# Substitutions in a minibinder against a DUF427 domain-containing protein

The target was a DUF427 domain-containing protein from Trichosporonaceae.

Target sequence: MLNKPGDIDIRPSKVHVQVYSQRGALLADSSSPVELDEFRCPTRYYLPRDDVKWDQLEKTDTVTKCPYKGTCDLYWAAKDDELAKPIAWEYADPLPAVDAIKGRVAFWNEQVKLLIDGVEWRKGNEQSHKGQK

Starting minibinder sequence: MSIEEIKKIVRKAAKNIPGFEPDEEYEIEPLYVEGDTVYVVLESSDGKETVIEVRGDEIFIIQ

Predicted structure:
Amino acid sequence: MLNKPGDIDIRPSKVHVQVYSQRGALLADSSSPVELDEFRCPTRYYLPRDDVKWDQLEKTDTVTKCPYKGTCDLYWAAKDDELAKPIAWEYADPLPAVDAIKGRVAFWNEQVKLLIDGVEWRKGNEQSHKGQK
Amino acid sequence: MSIEEIKKIVRKAAKNIPGFEPDEEYEIEPLYVEGDTVYVVLESSDGKETVIEVRGDEIFIIQ
């Protein structure tokens, strides 16, 4: 149960994740996500670096701290975004409790077009897990 | 702590929060308070939600 900040559930998955920028560029395509659920957050899909389209992303200087996952200093923006808003991140050295996401890239679901087994993710609707079974 | 005090603290400390501008109007949903720590959800004008812990003058970002 995810009842409070710091409650985290992590599971490897075989769902097919496709990530597109808001302007339509393919940013990632993976069938090997690690799904992470956190209190009051949508499921984040942590993808292998090899499944990311790096020629479509540029590094930003954003740094954040999370008490439960660690410091995150690897953030990227879509190259086709003139504002270069950070939309993706990687924990290179996460805290031990979330070691499974180490070296994997996740995207803010809200800032991309995210397909889960071909079904577009929408805020407040987790049907992506249902529509492909 | 008032919503206006929370907004001031968040804006002062959170100039680098991904997807949030320091002077943007946020919707703030307080989740709960534990000791001197405040847990909030911030929603930007474009619908991005971020869970934040405010402890003293520190802000922690939960993606």
């Amino acid at each position: 149960m995810l009842n409070k900040p710091g409650d985290i559930d992590i599971r490897p998955s075989k769902v097919h994740v496709q990530v597109y920028s808001q302007r339509g560029a393919l940013l990632a395509d993976s069938s090997s996500p690690v799904e992470l659920d956190e209190f009051r957050c949508p499921t984040r899909y942590y993808l292998p670096r090899d499944d990311v389209k790096w020629d479509q992303l540029e590094k930003t200087d954003t740094v954040t701290k999370c008490p439960y996952k660690g410091t995150c200093d690897l953030y990227w923006a879509a190259k086709d975004d003139e504002l270069a808003k950070p939309i993706a991140w990687e924990y290179a050295d996460p805290l031990p409790a979330v070691d499974a996401i180490k070296g994997r890239v996740a995207f803010w679901n809200e800032q991309v077009k995210l397909l889960i087994d071909g079904v577009e993710w929408r805020k407040g609707n987790e049907q992506s897990h249902k529509g492909q079974k | 702590m008032s919503i206006e005090e929370i907004k001031k603290i968040v804006r002062k400390a959170a100039k680098n929060i991904p997807g949030f501008e320091p002077d943007e109007e946020y919707e703030i949903e307080p989740l709960y308070v534990e000791g001197d720590t405040v847990y909030v959800v911030l929603e930007s004008s474009d619908g991005k939600e971020t869970v934040i812990e405010v402890r003293g003058d520190e802000i922690f970002i939960i993606q």

All structures and effects described here were predicted by computation, not measured.

Step 1. Lys48Leu retained the predicted affinity of the reference (the best design so far), here the starting sequence. On the binder's third strand, lysine had rested against target Trp108 and Gln111, while leucine met Trp108 and Glu110. A hydrocarbon chain beside the tryptophan apparently sufficed without a positive charge. The substitution was not kept.

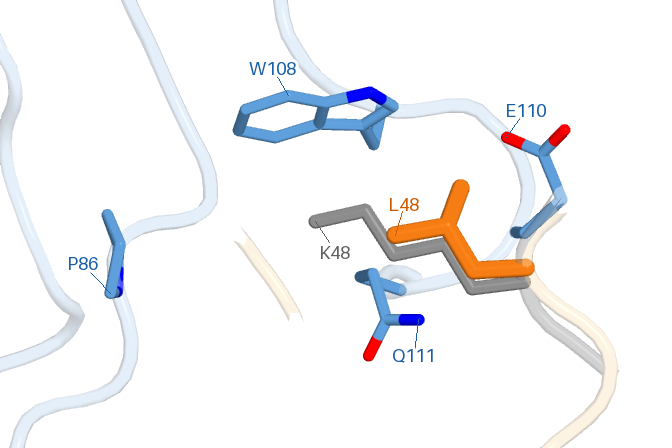
Lys48Leu near target Trp108, Glu110 and Gln111, with the old side chain gray, the new one orange and target residues blue. Throughout, dashed lines are the polar contacts of just the one model drawn; the text goes by what most predictions agree on, which may be fewer bonds.

Step 2. Predicted binding by the Phe60Ile variant trailed that of the reference by a wide margin. The phenylalanine, on the fourth strand, had lain against target Lys65 and Pro67. With isoleucine the binder could not be placed reliably, so a need for the broad, flat ring could only be inferred. Phe60 stayed.

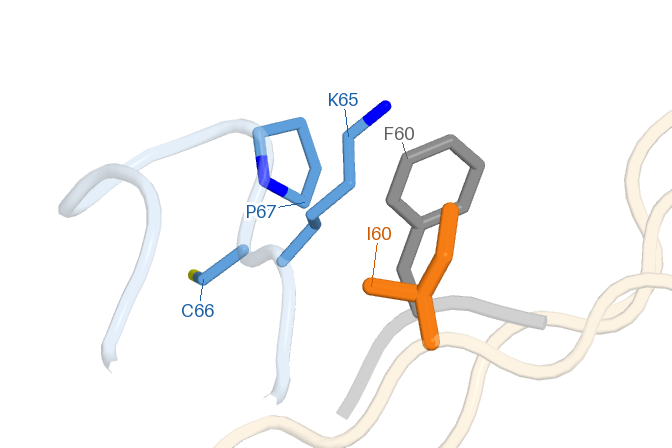
Phe60Ile with target Lys65, Cys66 and Pro67.

Step 3. In modelled binding, the Phe60Glu variant was impaired, and it was discarded. Glutamate still reached target Lys65 but lost Pro67, and binder Tyr39 replaced Glu53 as a hydrogen-bond partner of target Tyr68. Covering the nonpolar proline probably mattered more than offering the lysine an opposite charge.

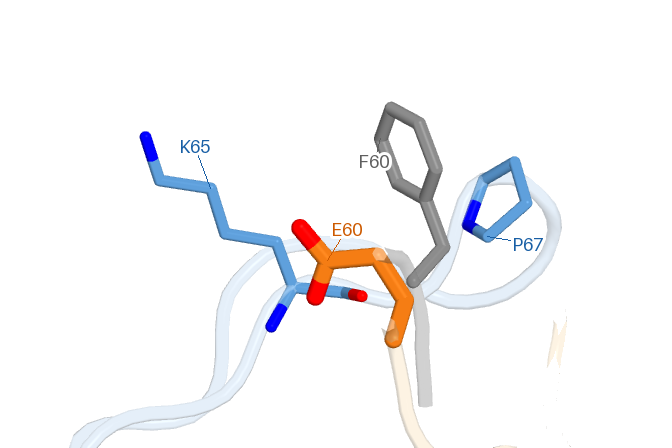
Phe60Glu beside target Lys65 and Pro67.

Step 4. Gln63Ser diminished predicted affinity relative to the reference. The binder's C-terminal glutamine had hydrogen-bonded to target Tyr75 and Tyr91, made a backbone hydrogen bond to Arg44, and nestled among Trp89, Tyr91 and Trp108. Serine only bonded to Arg44 and seemed too short to fill this aromatic site. Gln63 remained.

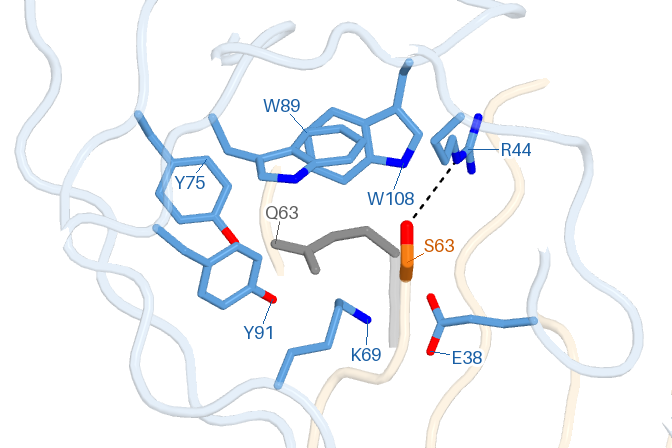
Gln63Ser among target Arg44, Tyr75, Trp89, Tyr91 and Trp108.

Step 5. Computed binding by the Glu49Met variant resembled that of the reference. This third-strand position exchanged a salt bridge with target Lys123 for packing against it, and gained backbone hydrogen bonds to target Trp108 and Glu110. These and new bonds from binder Asp46 and Lys48 may have offset the lost charge pair. The reference was unchanged.

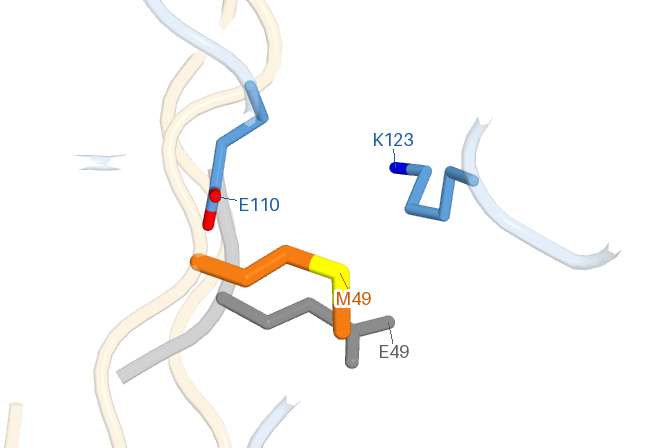
Glu49Met with target Glu110 and Lys123.

Step 6. The Tyr26Leu variant was impaired in predicted binding and was dropped. Neither residue at this first-strand position touched the target consistently, so direct contacts did not explain the result. Binder Gln63 shifted its backbone hydrogen bond from target Arg44 to Lys69 and stopped packing against Tyr91, suggesting an indirect effect through the binder's fold.

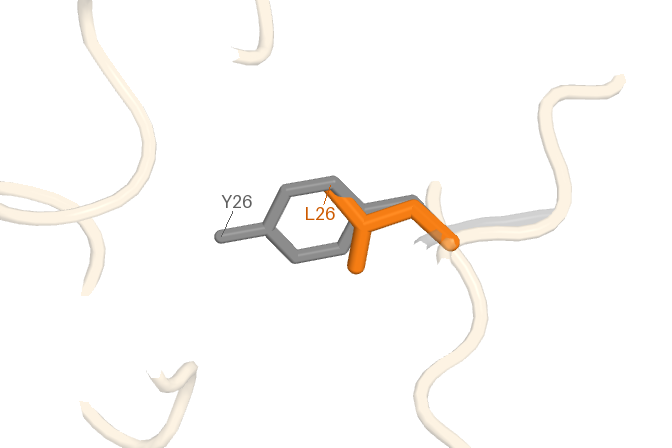
Tyr26Leu, with no target residue close enough to be drawn.

Step 7. With Glu43Asp, expected affinity stayed at the level of the reference. The second-strand glutamate had formed a salt bridge with target Lys123, which the shorter aspartate scarcely reached. That bridge appeared dispensable, perhaps because binder Glu49 paired with the same lysine. Glu43 was left in place.

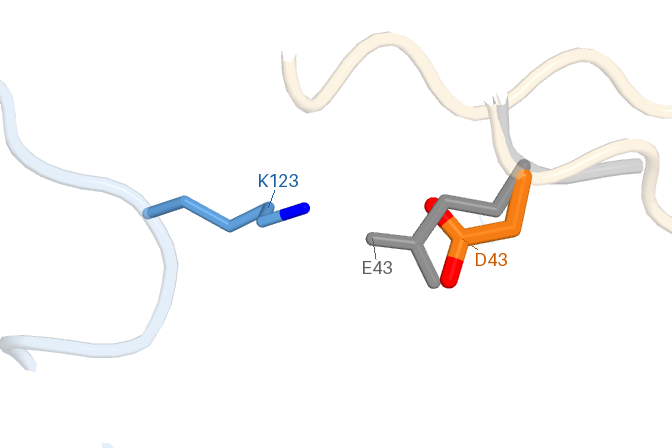
Glu43Asp beside target Lys123.

Step 8. Modelled binding by the Gln63Tyr variant fell far behind that of the reference, and it was rejected. No dependable arrangement of the complex emerged for comparing contacts. Tyrosine may have been too bulky for the space glutamine had occupied among target Tyr75, Trp89, Tyr91 and Trp108.

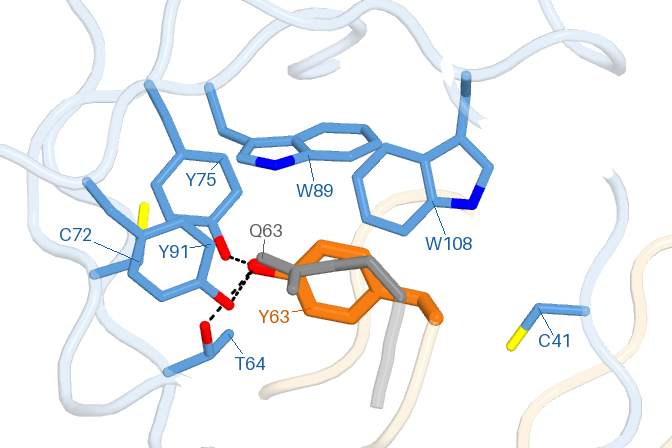
Gln63Tyr with target Tyr75, Trp89, Tyr91 and Trp108.

Step 9. In predicted binding, the Gln63His variant was essentially unchanged. Histidine preserved the bonds to target Arg44 and Tyr75 and the packing against Trp89, Tyr91 and Trp108, losing only the hydrogen bond to Tyr91. Taken with serine and tyrosine, this suggested a site suited to a medium-sized polar residue. The reference kept glutamine.

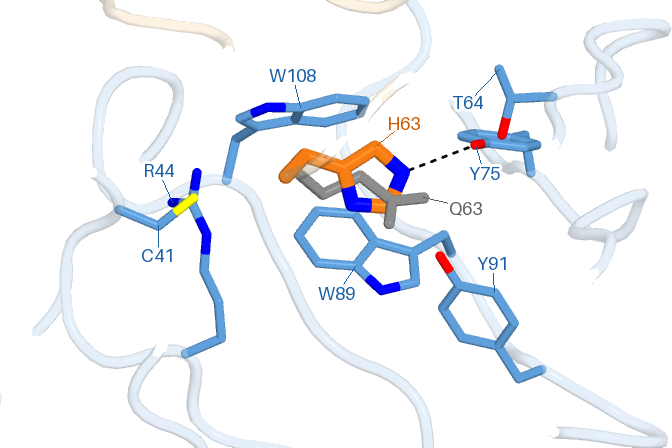
Gln63His among target Arg44, Tyr75, Trp89, Tyr91 and Trp108.

Step 10. Glu43Phe preserved the computed affinity of the reference and was not adopted. The salt bridge to target Lys123 disappeared, and the new ring only grazed target Arg40. Since both a short acid and a large aromatic were tolerated, position 43 probably contributed little to the interface.

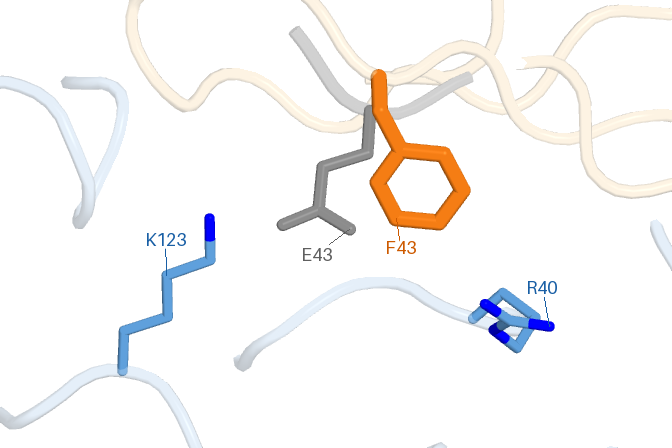
Glu43Phe near target Arg40 and Lys123.

Step 11. Predicted binding by the Glu53Asp variant trailed that of the reference. From the third strand, glutamate had both packed against and hydrogen-bonded to target Tyr68, whereas aspartate merely brushed Pro67 and Tyr68. Binder Gln63 also lost its backbone bond to target Arg44. With charge conserved, shorter reach was the likely cause, and Glu53 stayed.

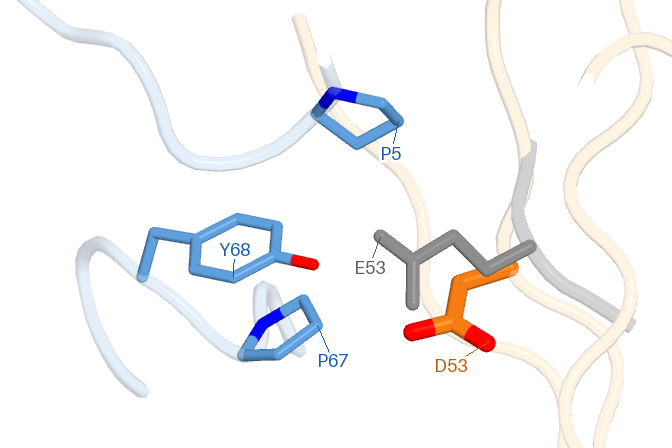
Glu53Asp with target Pro5, Pro67 and Tyr68.

Step 12. The Tyr32His variant was about unchanged in modelled binding. The first-strand tyrosine had leaned on target Pro5, while histidine found no lasting partner. Either that contact was minor or a new backbone hydrogen bond from binder Glu49 to target Glu110 compensated. Tyr32 remained.

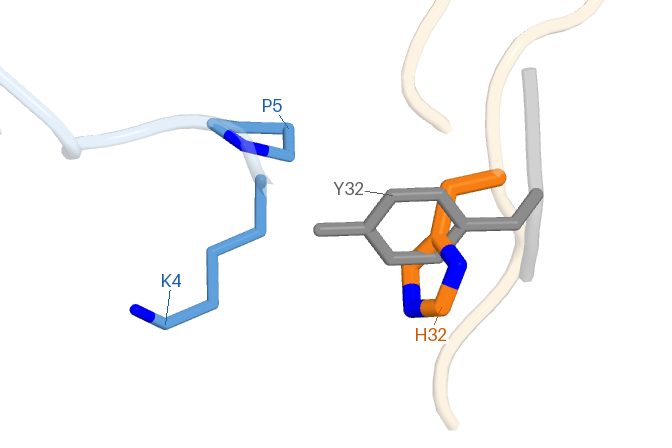
Tyr32His near target Lys4 and Pro5.

Step 13. Ile62Tyr retained the predicted affinity of the reference. Isoleucine, in the binder's C-terminal tail, had contacted target Tyr68, and tyrosine reached Pro5 and Glu38 as well. However, binder Glu53 lost its hold on Tyr68, so gains and losses may have cancelled. The substitution was not carried forward.

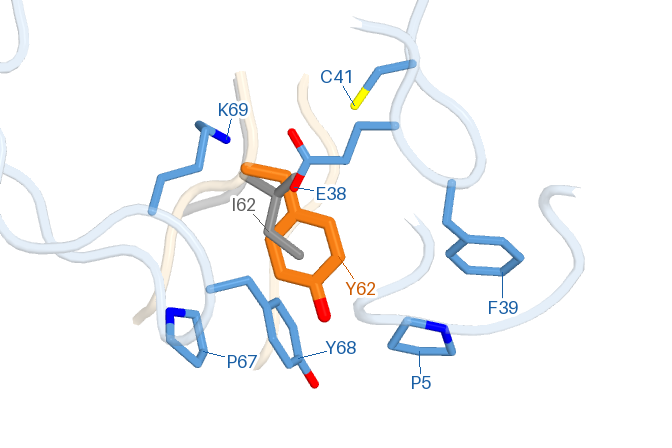
Ile62Tyr with target Pro5, Glu38 and Tyr68.

Step 14. Computed binding by the Val51Tyr variant surpassed that of the reference. The third-strand valine had touched only target Arg40; tyrosine lay along Arg40, Cys41 and Pro42 and hydrogen-bonded to the Arg40 backbone. Binder Tyr32 gained contact with target Lys4 and Phe39, and binder Tyr39 bonded to the backbone of target Phe39. Fuller coverage of this loop apparently outweighed the loss of binder Glu29's salt bridge to target Arg40 and binder Gln63's bonds to target Arg44 and Tyr75. This variant became the reference.

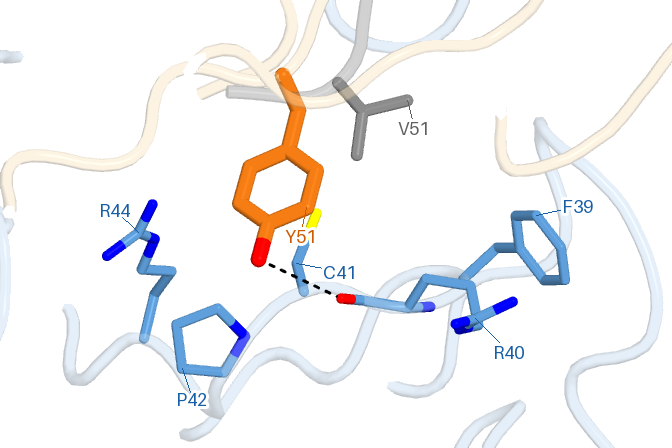
Val51Tyr beside target Phe39, Arg40, Cys41 and Pro42.

Step 15. In predicted binding, the Tyr39Phe variant was improved. The second-strand ring still sat against target Pro5 and Phe39, but removing its hydroxyl ended the bond to the target backbone. Binder Tyr51 also lost its contacts with target Arg40. These losses did not explain the gain, although a plain ring may have been easier to bury against nonpolar partners. Tyr39Phe joined Val51Tyr in the reference.

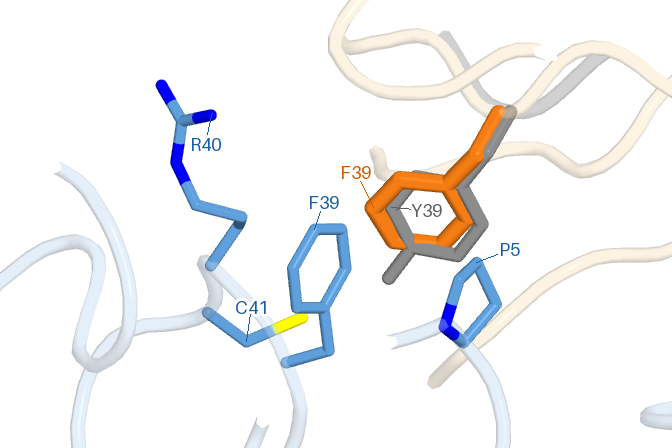
Binder Tyr39Phe with target Pro5, Phe39, Arg40 and Cys41.

Step 16. Ile62Phe sharply diminished modelled affinity relative to the reference and was rejected. The ring extended the contact with target Tyr68 to Glu38, Cys66 and Pro67. Elsewhere, binder Gln63 gained hydrogen bonds, but Lys48 and Glu49 lost theirs to target Pro86, Trp108 and Glu110, suggesting that the binder had shifted. Size alone was not a sufficient explanation, since tyrosine had been tolerated here, though before positions 39 and 51 changed.

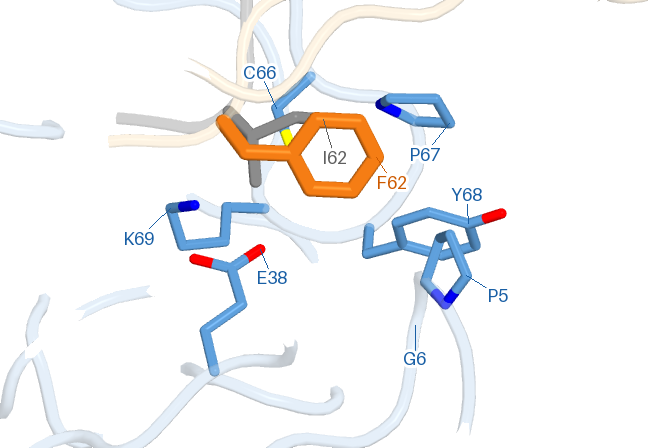
Ile62Phe among target Glu38, Cys66, Pro67 and Tyr68.

Step 17. Expected binding by the Ile62Leu variant resembled that of the reference. Leucine maintained the contact with target Tyr68 and added Cys66, with no changes elsewhere. An aliphatic residue of equal size seemed to fit without disturbing its neighbours. Ile62 stayed.

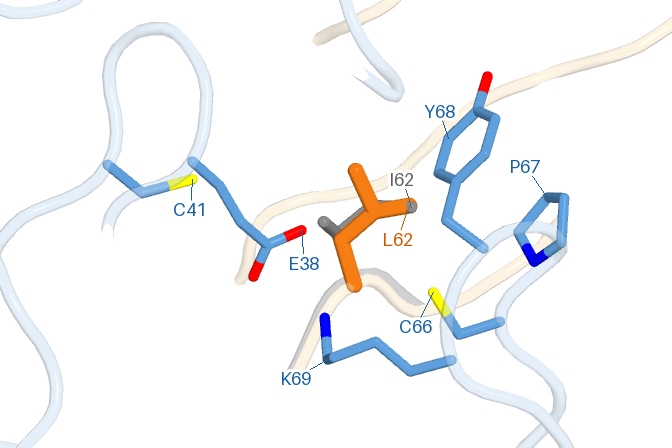
Ile62Leu near target Cys66, Pro67 and Tyr68.

Step 18. The Glu53Met variant was severely impaired in predicted binding and was discarded. Methionine lay against target Pro5 and Tyr68 but lacked glutamate's hydrogen bond to Tyr68. Binder Arg55 also lost its bond to that tyrosine and its contact with target Pro67. Glutamate may therefore have organised a small polar network that nonpolar packing could not replace.

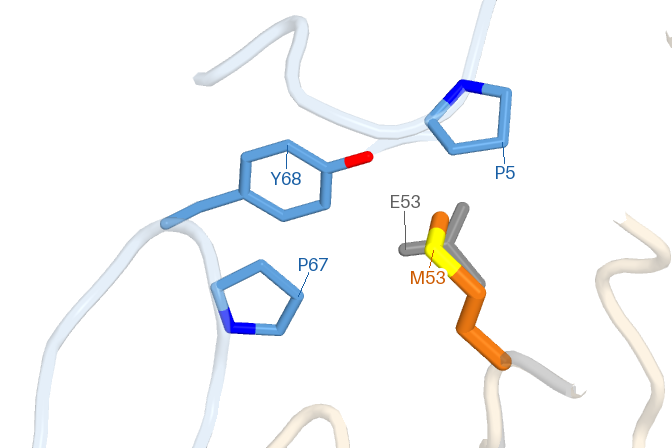
Glu53Met with target Pro5, Pro67 and Tyr68.

The best design overall was Val51Tyr + Tyr39Phe. It was predicted to bind far better than the starting design, and its interface was modelled with confidence.

Final minibinder sequence: MSIEEIKKIVRKAAKNIPGFEPDEEYEIEPLYVEGDTVFVVLESSDGKETYIEVRGDEIFIIQ

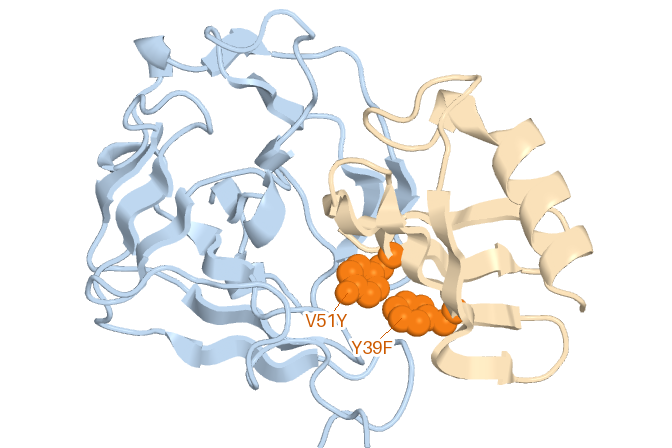
The final complex, with the target pale blue, the binder pale orange and the Val51Tyr + Tyr39Phe side chains as orange spheres.

Against this target, the predictions favored aromatic coverage of exposed loops: binder Tyr51 on target Cys41 and Pro42, binder Phe39 on target Pro5 and Phe39, and binder Phe60 on target Lys65 and Pro67. Beside the backbone pairing of binder Ile61 with target Lys65, they favored glutamate at binder position 53 and isoleucine or leucine at 62, both meeting target Tyr68. At position 63, glutamine or histidine suited the site lined by target Trp89 and Trp108.

Binder positions 32, 43, 48 and 49 tolerated the substitutions tried, and either salt bridge to target Lys123 could be given up singly. The predictions disfavored isoleucine or glutamate at 60, aspartate or methionine at 53, serine or tyrosine at 63, leucine at 26, and phenylalanine at 62 once binder Tyr51 and Phe39 were in place.